The target is a NUDIX domain-containing protein: MNSRTIVSAIIEKDNKLLFGRKSPNIGPYPNTWHLLGGGMKKNETFESAVRREVKEEANIDVEIIEKVGVDEDDEPNKHGQLTHYIFHVYKVRYISGEIKPGDDITELKWIDKDKINELDLCRPSKKLFSD

The starting antibody Fv, with heavy chain (HC) and light chain (LC) each numbered sequentially: VH: EVQLVESGGGLVQPGGSLRLSCAASGFIFSSITMHWVRQAPGKGLEWVGWIFPEYSFKNYADSVKGRFTISADTSKNTAYLQMNSLRAEDTAVYYCAREHIDPRIGRSVFGTFGYWGQGTLVTVSS VL: DIQMTQSPSSLSASVGDRVTITCRASQDDLEGFAWYQQKPGKAPKLLIYSASNLDSGVPSRFSGSGSGTDFTLTISSLQPEDFATYYCQQQFLSRSTFGQGTKVEIK

Here is the predicted structure of the unmutated complex.
């Protein structure tokens, strides 16, 4: 089984968190809301990857607050191959920029922290934000 | 001043249940990872699990997964360890611990324990 | 999980001696490494974080070194208050493992 390391960003602005949604059939966890993030580049730190992915997907700058933890999940990739995903999750704060969907992201949404469970979240985000 | 106070330890029979509490003060409880670490009498330290209270994100050592549940109540600044299906090998002093803050950069060092409570004893015996 | 082999398991030394304690990890590329001191009946106390950084208030006679799989705690001139058990700890993928401990007895 293939393994893939992902960074994920809990992006905070005031009392809201930023989530993204991809076009159907792109990547794992289709048709759900998810944290922004993605794979590592060669010789990249996790924090550098977080800042880069957030910039690519949402066109904003963020500062790292802290590492939240690491989680793991098995999910078919976009080619149907079962893949072991390792998620390095970071809490970050919005600094600047106007959000603009980029890369594979088709929609971005700021959600009040107390309303996150009203979204149709991907499985890793459901675990992270469970009551 | 950071303080961590464990409570809830005691004597319990095998197969029984017990809930430990870790009352925290002196820091922003919701935004830092809390850990449970145990030490059997005369033995070394064993990491049990952690929780990030704000999002209730958590992980467990394999030895306790499926039997123990970590939770937190941010309104009470308290972390909990619910222990079910207890076994004799779960007999230990249980510590809660908070991550170290690296003063050079002002951020937590994940998985390094800068502050510890004084521990609460759990004895699992017939 | 990653195995931590700590040695020696115990030692006796005189005040003023240089003491060296080692830990070996079963793999490299660890994400965190620390040393703790524990006195009887007390909670552990952090000495060294990130392999070589001395925690605030820890005497300068303590030092940590190492990378990859091999890590060392050194006490340059042992003092009577250094009687304790010492533990190394690694962190990788948000999971932790401790060494078995080294008991230091002052002769």
């Amino acid at each position: 089984m293939n393994s893939r390391t992902i960074v994920s960003a809990i992006i905070e602005k005031d009392n809201k968190l930023l989530f993204g949604r991809k076009s159907p059939n792109i990547g794992p966890y289709p048709n759900t809301w998810h944290l922004l993030g993605g794979g590592m580049k060669k010789n990249e730190t996790f924090e550098s990857a977080v800042r880069r992915e957030v910039k690519e997907e949402a066109n904003i700058d963020v500062e790292i607050i802290e590492k939240v933890g690491v989680d793991e999940d098995d999910e078919p990739n976009k080619h149907g191959q079962l893949t072991h995903y390792i998620f390095h999750v970071y809490k970050v704060r919005y600094i600047s920029g106007e959000i603009k969907p980029g890369d594979d992201i088709t929609e971005l949404k700021w959600i009040d922290k107390d309303k996150i469970n009203e979204l149709d979240l991907c499985r890793p985000s459901k675990k992270l934000f469970s009551d | 001043e950071v303080q961590l106070v464990e409570s809830g330890g005691g004597l319990v029979q095998p197969g029984g249940s017990l809930r430990l509490s870790c009352a925290a003060s002196g820091f922003i409880f919701s935004s830092i990872t809390m850990h449970w670490v145990r030490q059997a009498p005369g033995k070394g330290l064993e990491w049990v699990g952690w929780i990030f209270p704000e999002y209730s994100f958590k992980n467990y050592a394999d030895s306790v997964k499926g039997r123990f549940t970590i939770s937190a109540d941010t309104s009470k600044n308290t972390a909990y360890l619910q222990m079910n299906s207890l076994r004799a090998e779960d007999t230990a002093v249980y510590y809660c611990a908070r991550e170290h803050i690296d003063p050079r950069i002002g951020r937590s060092v994940f998985g390094t324990f800068g502050y510890w409570g004084q521990g609460t004893l759990v004895t699992v015996s017939s | 999980d990653i195995q931590m082999t700590q040695s020696p398991s115990s030692l006796s030394a005189s005040v003023g001696d240089r003491v060296t304690i080692t830990c070996r990890a079963s793999q490299d590329d660890l994400e965190g490494f620390a040393w703790y001191q524990q006195k009887p009946g007390k909670a552990p106390k952090l000495l060294i974080y990130s392999a070589s950084n001395l925690d605030s208030g820890v005497p300068s006679r303590f030092s940590g070194s190492g990378s990859g799989t091999d890590f060392t705690l050194t006490i340059s001139s042992l003092q009577p208050e250094d009687f304790a058990t010492y533990y190394c700890q690694q962190q990788f993928l948000s999971r932790s493992t401790f060494g078995q401990g080294t008991k230091v007895e002052i002769k």

All structures and binding outcomes here are computed predictions, not measurements.

## Round 1: HC Ser56

Changing HC serine 56 to glutamate greatly weakens predicted binding. The serine only grazes target Leu128 and Ser130, and with glutamate the antibody has no reliable placement. Target Asp131 lies nearby, so repulsion between two acids is a plausible cause.

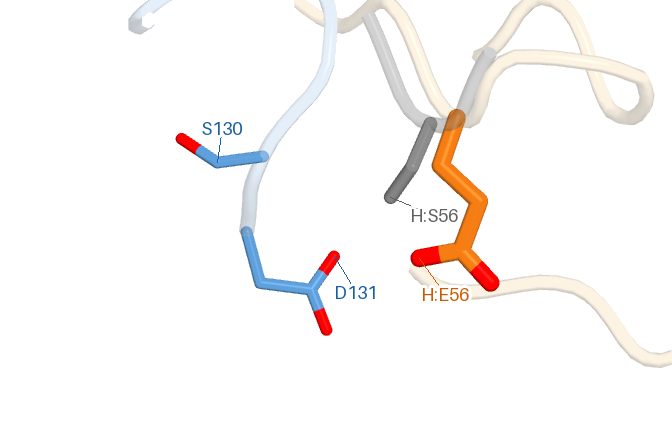
HC serine 56 to glutamate near target Ser130 and Asp131, with the old side chain gray, the new one orange and target residues blue. Only one of the repeated predictions is pictured each time, with dashes for its possible hydrogen bonds; the text goes by what most predictions agree on, which may be fewer bonds.

## Round 2: HC Phe52

For HC phenylalanine 52 to isoleucine, the predicted verdict is a large loss. The ring rests against target Glu66 and Val68, while the variant yields no trustworthy complex. Isoleucine is also hydrophobic, but it is shorter and branches close to the backbone, so it may lack the reach.

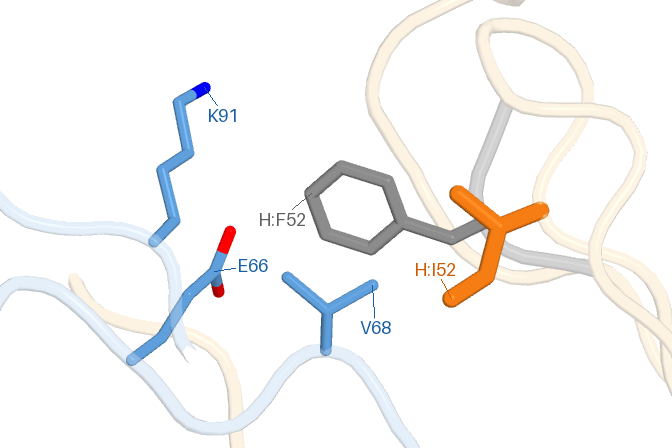
HC phenylalanine 52 to isoleucine, with target Glu66, Val68 and Lys91.

## Round 3: HC Thr33

When HC threonine 33 to asparagine is modelled, the complex is stabilized. Threonine merely brushes target Lys67 and Val68, whereas asparagine hydrogen-bonds to the Val68 backbone, probably because its amide reaches farther than the hydroxyl. This variant becomes the parent, the design that further changes build on.

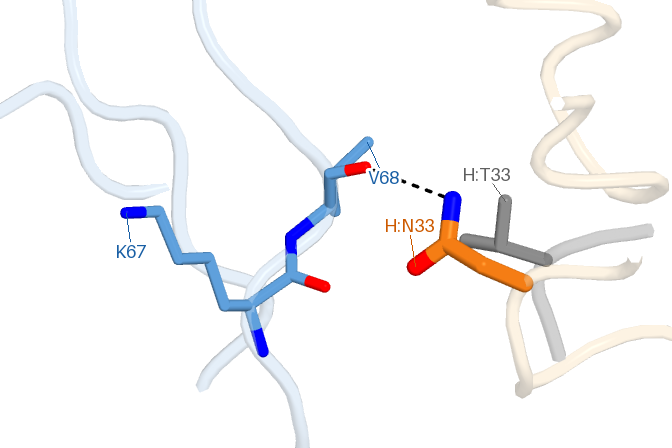
HC threonine 33 to asparagine, with target Lys67 and Val68.

## Round 4: LC Ser94

Modelled with the target, the LC serine 94 to proline variant seems no different as a binder. Proline keeps the contact with target Val70 and adds Glu72. Elsewhere, HC Tyr55 and HC Asn59 gain hydrogen bonds, while HC Phe57 and HC Arg107 lose some packing. These shifts may cancel, and the parent stays.

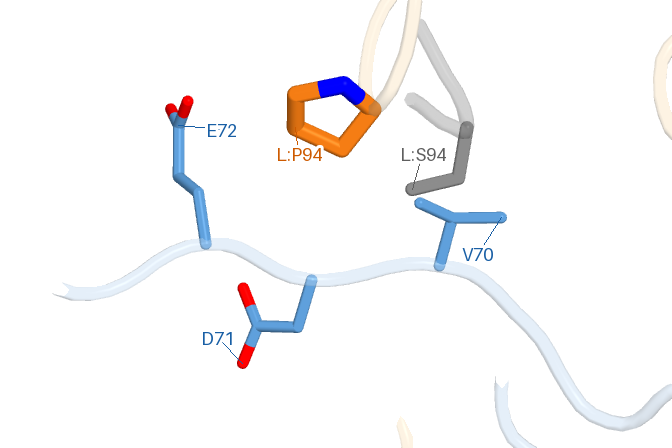
LC serine 94 to proline, with the old binder laid onto the new pose beside target Val70, Asp71 and Glu72.

## Round 5: HC Asn33

Modelling suggests that changing HC asparagine 33 to phenylalanine costs a great deal of affinity. No convincing binding arrangement emerges. The ring cannot replace the amide's hydrogen bond to the target Val68 backbone, and it may be too bulky so close to that strand.

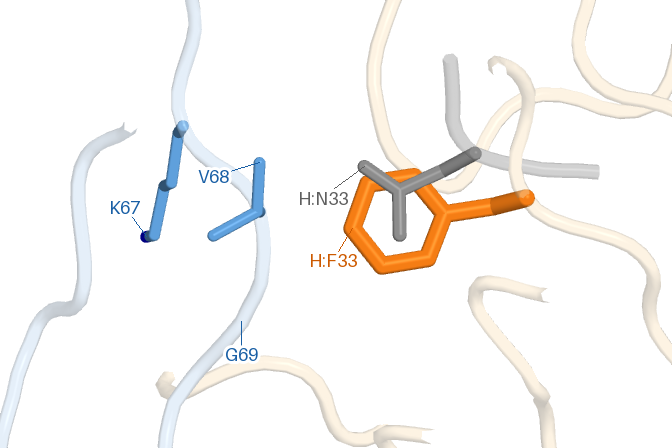
HC asparagine 33 to phenylalanine, with target Lys67, Val68 and Gly69.

## Round 6: HC Ser108

With HC serine 108 changed to arginine, predicted affinity falls sharply. Serine hydrogen-bonds to target Glu66, so a positive residue might seem a natural partner. Yet the variant cannot be placed reliably, perhaps because arginine's broad guanidinium group does not fit.

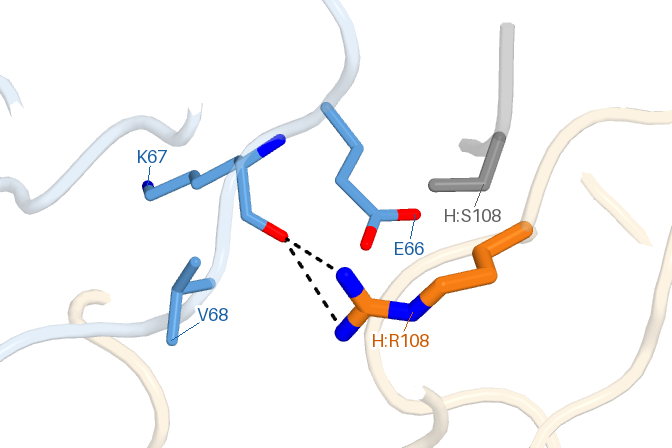
HC serine 108 to arginine, with target Glu66, Lys67 and Val68.

## Round 7: HC Phe52, Glu54 and Phe57

Changing HC phenylalanine 52 to isoleucine, glutamate 54 to tyrosine and phenylalanine 57 to leucine greatly weakens predicted binding. In the parent, both rings lie against target Val68, and HC Glu54 forms salt bridges with target Lys91 and Lys113. The variant gives no dependable structure. The isoleucine was damaging alone, so this says little about the other two changes.

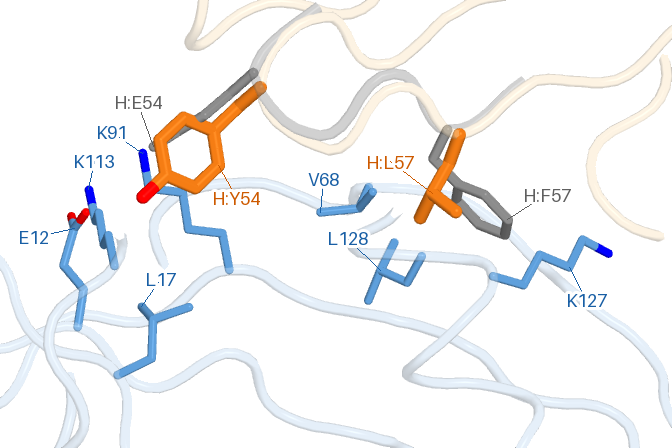
HC phenylalanine 57 to leucine and glutamate 54 to tyrosine, laid onto the parent's pose near target Glu12, Val68, Lys91, Lys113 and Leu128.

## Round 8: HC Ser56

For HC serine 56 to threonine, the predicted verdict is neutral. Both side chains only skim target Ser130, so the extra methyl group apparently finds little to do. The parent keeps serine.

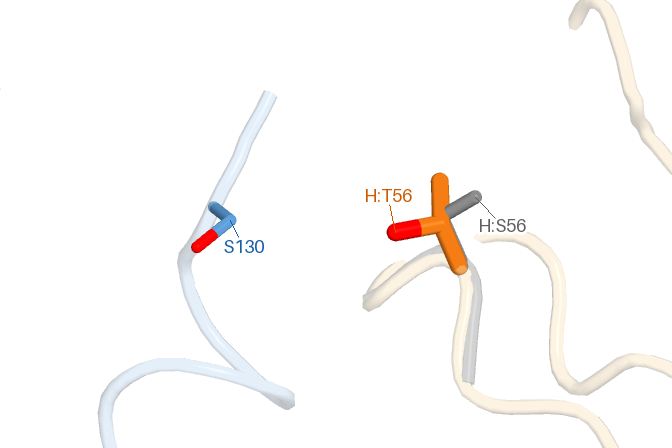
HC serine 56 to threonine, with target Ser130.

## Round 9: HC Arg107, LC Glu31 and LC Leu93

When HC arginine 107 to leucine, LC glutamate 31 to histidine and LC leucine 93 to arginine are modelled together, the complex is about as stable as before. Salt bridges from HC Arg107 to target Glu47 and from LC Glu31 to target Lys67 disappear. In exchange, LC Arg93 pairs with target Glu72, and LC His31 settles against target Phe46 and His88. The trade looks even and is not carried forward.

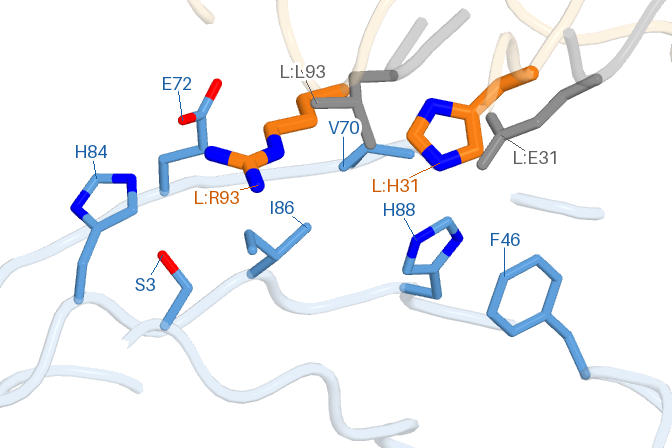
LC leucine 93 to arginine and glutamate 31 to histidine, with target Phe46, Val70, Glu72, Ile86 and His88.

## Round 10: HC Tyr55

The modelled HC tyrosine 55 to phenylalanine variant seems to bind much like the parent. Either ring contacts target Ile10 and Phe129, and phenylalanine also meets Lys91 and Leu128. The ring probably matters more than the hydroxyl on this largely hydrophobic patch. Tyrosine stays.

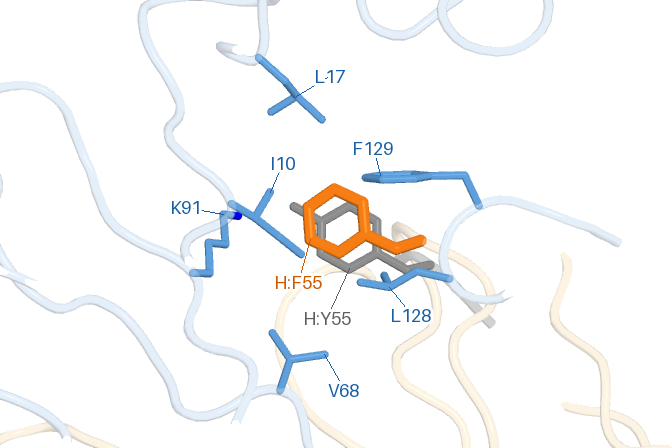
HC tyrosine 55 to phenylalanine, with target Ile10, Lys91, Leu128 and Phe129.

## Round 11: HC Phe52

Modelling suggests that the binder gains affinity on changing HC phenylalanine 52 to arginine. Arginine preserves the packing against target Val68 and adds a salt bridge to Glu66, although it approaches the target's positive Lys91. Unlike isoleucine, it offers a long stem and a charged tip, which seem to suit these neighbouring nonpolar and acidic residues. This becomes the parent.

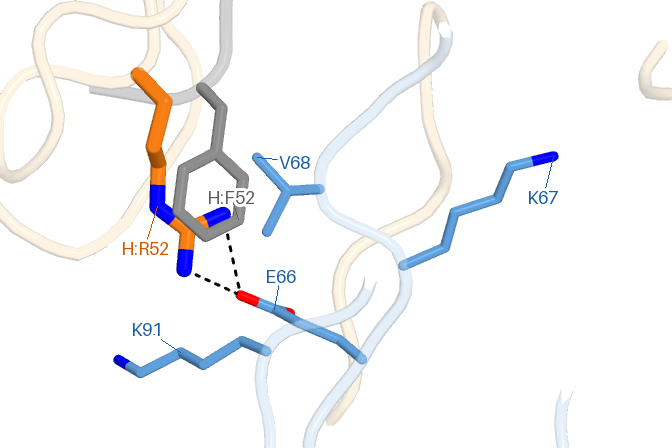
HC phenylalanine 52 to arginine, with target Glu66, Lys67, Val68 and Lys91.

## Round 12: HC Phe57

With HC phenylalanine 57 changed to tyrosine, predicted affinity decreases. Phenylalanine nestles among target Val68 through Asp71, Val89 and Leu128. Tyrosine retains most of this and adds hydrogen bonds to the backbone of target Val70 and Asp71. Those bonds may not repay the cost of stripping water from the hydroxyl and fitting it in.

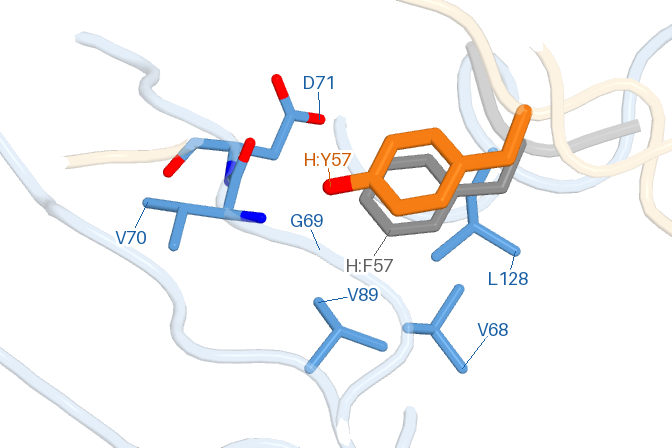
HC phenylalanine 57 to tyrosine, with target Val68 through Asp71, Val89 and Leu128.

## Round 13: HC Asn33

Changing HC asparagine 33 back to threonine leaves predicted binding about as it is. The hydrogen bond to the target Val68 backbone goes, as does the salt bridge from HC Glu54 to target Lys113, so the contacts do not readily explain the result. Asparagine may matter less with HC Arg52 present, but it remains in the parent.

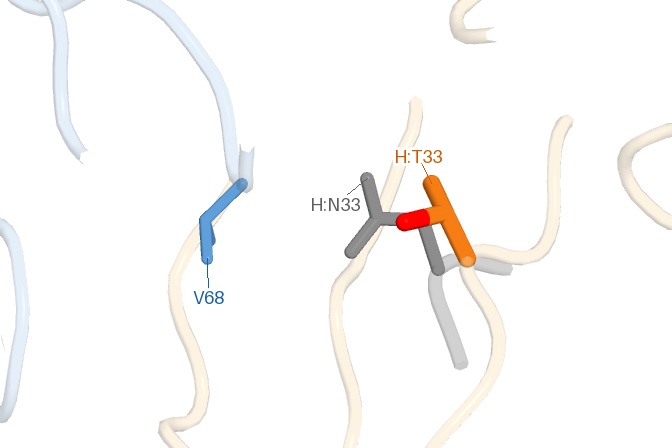
HC asparagine 33 to threonine, with target Val68.

## Round 14: HC Ser56, Glu99 and Ser108

For HC serine 56 to lysine, glutamate 99 to aspartate and serine 108 to lysine together, the predicted verdict is a gain. The serines' hydrogen bonds give way to salt bridges, HC Lys56 with target Asp131 and HC Lys108 with target Glu66. Neither acid at HC position 99 makes a lasting target contact, and HC Arg107 loses its bridge to target Glu47.

Charge matching is a likely explanation, though no single change can take the credit. Lysine may fit HC position 108 better than arginine because its tip is smaller, but the surrounding sequence also differs from round 6. All three changes enter the parent.

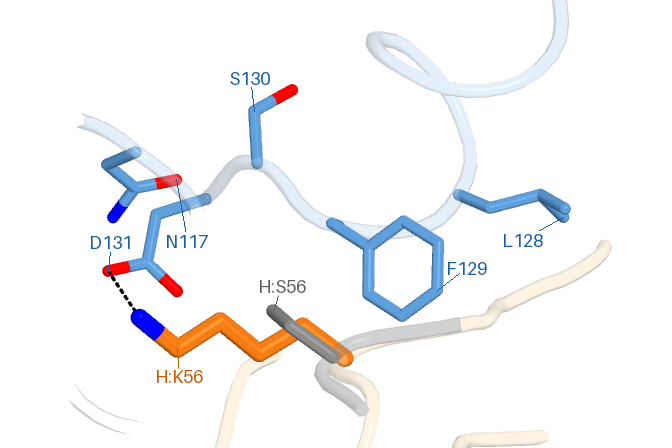
HC serine 56 to lysine, with target Asn117 and Leu128 through Asp131.

## Round 15: HC Phe57

Modelled in the complex, the HC phenylalanine 57 to leucine variant appears to be a weaker binder. Leucine keeps most of the ring's neighbours but loses target Val70 and a backbone-to-backbone hydrogen bond with target Leu128. Nearby, HC Glu54 loses its bridge to target Lys113, and HC Tyr55 its hydrogen bond to target Glu12. The smaller side chain may seat the whole loop less well.

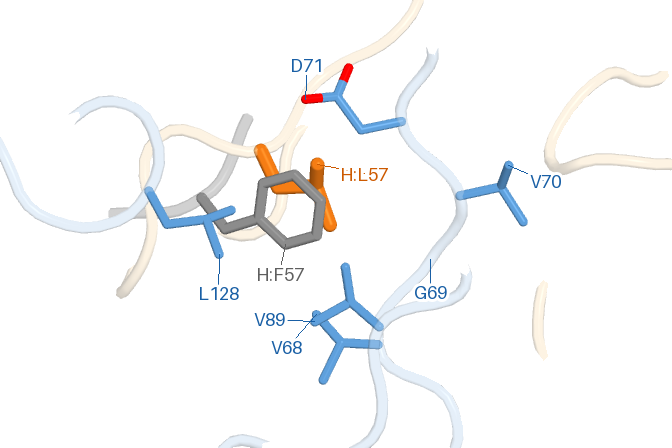
HC phenylalanine 57 to leucine, with target Val68 through Asp71, Val89 and Leu128.

## Round 16: HC Phe110

Modelling suggests that the binder loses affinity on changing HC phenylalanine 110 to tyrosine. The ring's contacts shift from target Val68 and Gly69 to Lys67 and Gly69, and HC Asn59 loses its hydrogen bond to the target Val70 backbone. Making room for the hydroxyl may disturb the fit along this strand.

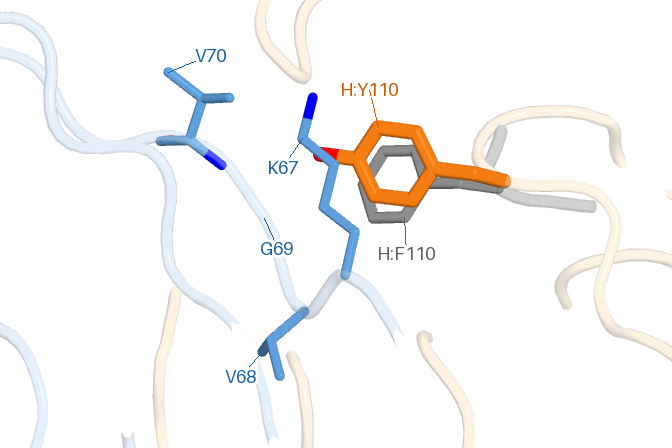
HC phenylalanine 110 to tyrosine, with target Lys67 through Val70.

## The resulting design

The best design is the parent from round 14, predicted to bind far better than the start. It carries HC Asn33, Arg52, Lys56, Asp99 and Lys108, with the LC unchanged.

Its sequence: VH: EVQLVESGGGLVQPGGSLRLSCAASGFIFSSINMHWVRQAPGKGLEWVGWIRPEYKFKNYADSVKGRFTISADTSKNTAYLQMNSLRAEDTAVYYCARDHIDPRIGRKVFGTFGYWGQGTLVTVSS VL: DIQMTQSPSSLSASVGDRVTITCRASQDDLEGFAWYQQKPGKAPKLLIYSASNLDSGVPSRFSGSGSGTDFTLTISSLQPEDFATYYCQQQFLSRSTFGQGTKVEIK

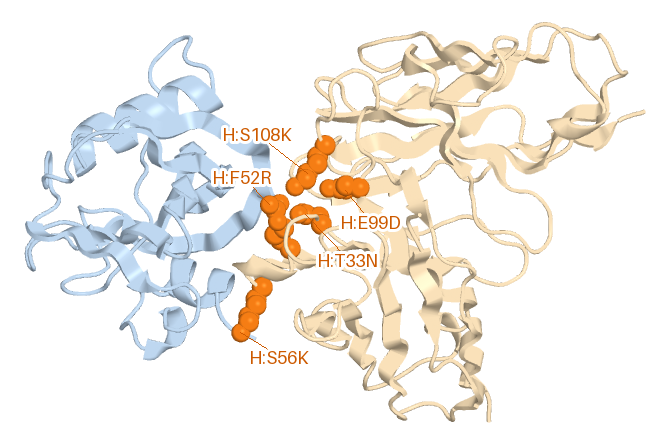
The whole final complex, with the target pale blue, the binder pale orange and side chains that differ from the start as orange spheres.

## What this target wants

The predictions favor a binder that covers the target strand from Glu66 to Asp71 and the adjoining hydrophobic patch. Aromatic residues carry this interface: phenylalanine is preferred at HC positions 57 and 110, HC Trp50 lies over target Gly69, and either tyrosine or phenylalanine serves at HC position 55. HC Asn33, HC Asn59 and LC Ser94 hydrogen-bond to the strand's backbone, though the first and last can be replaced in some settings.

Around this core, the predictions favor complementary charges: HC Arg52 facing target Glu66 and, on joint evidence only, HC Lys108 and Lys56 facing target Glu66 and Asp131. HC Glu54 and LC Glu31 pair with target lysines, but neither is tested alone.

The predictions argue against tyrosine at HC positions 57 and 110, leucine at 57, isoleucine at 52, phenylalanine at 33, glutamate at 56 and arginine at 108. An extra hydrogen bond or an opposite charge seems to help only when the side chain also fits.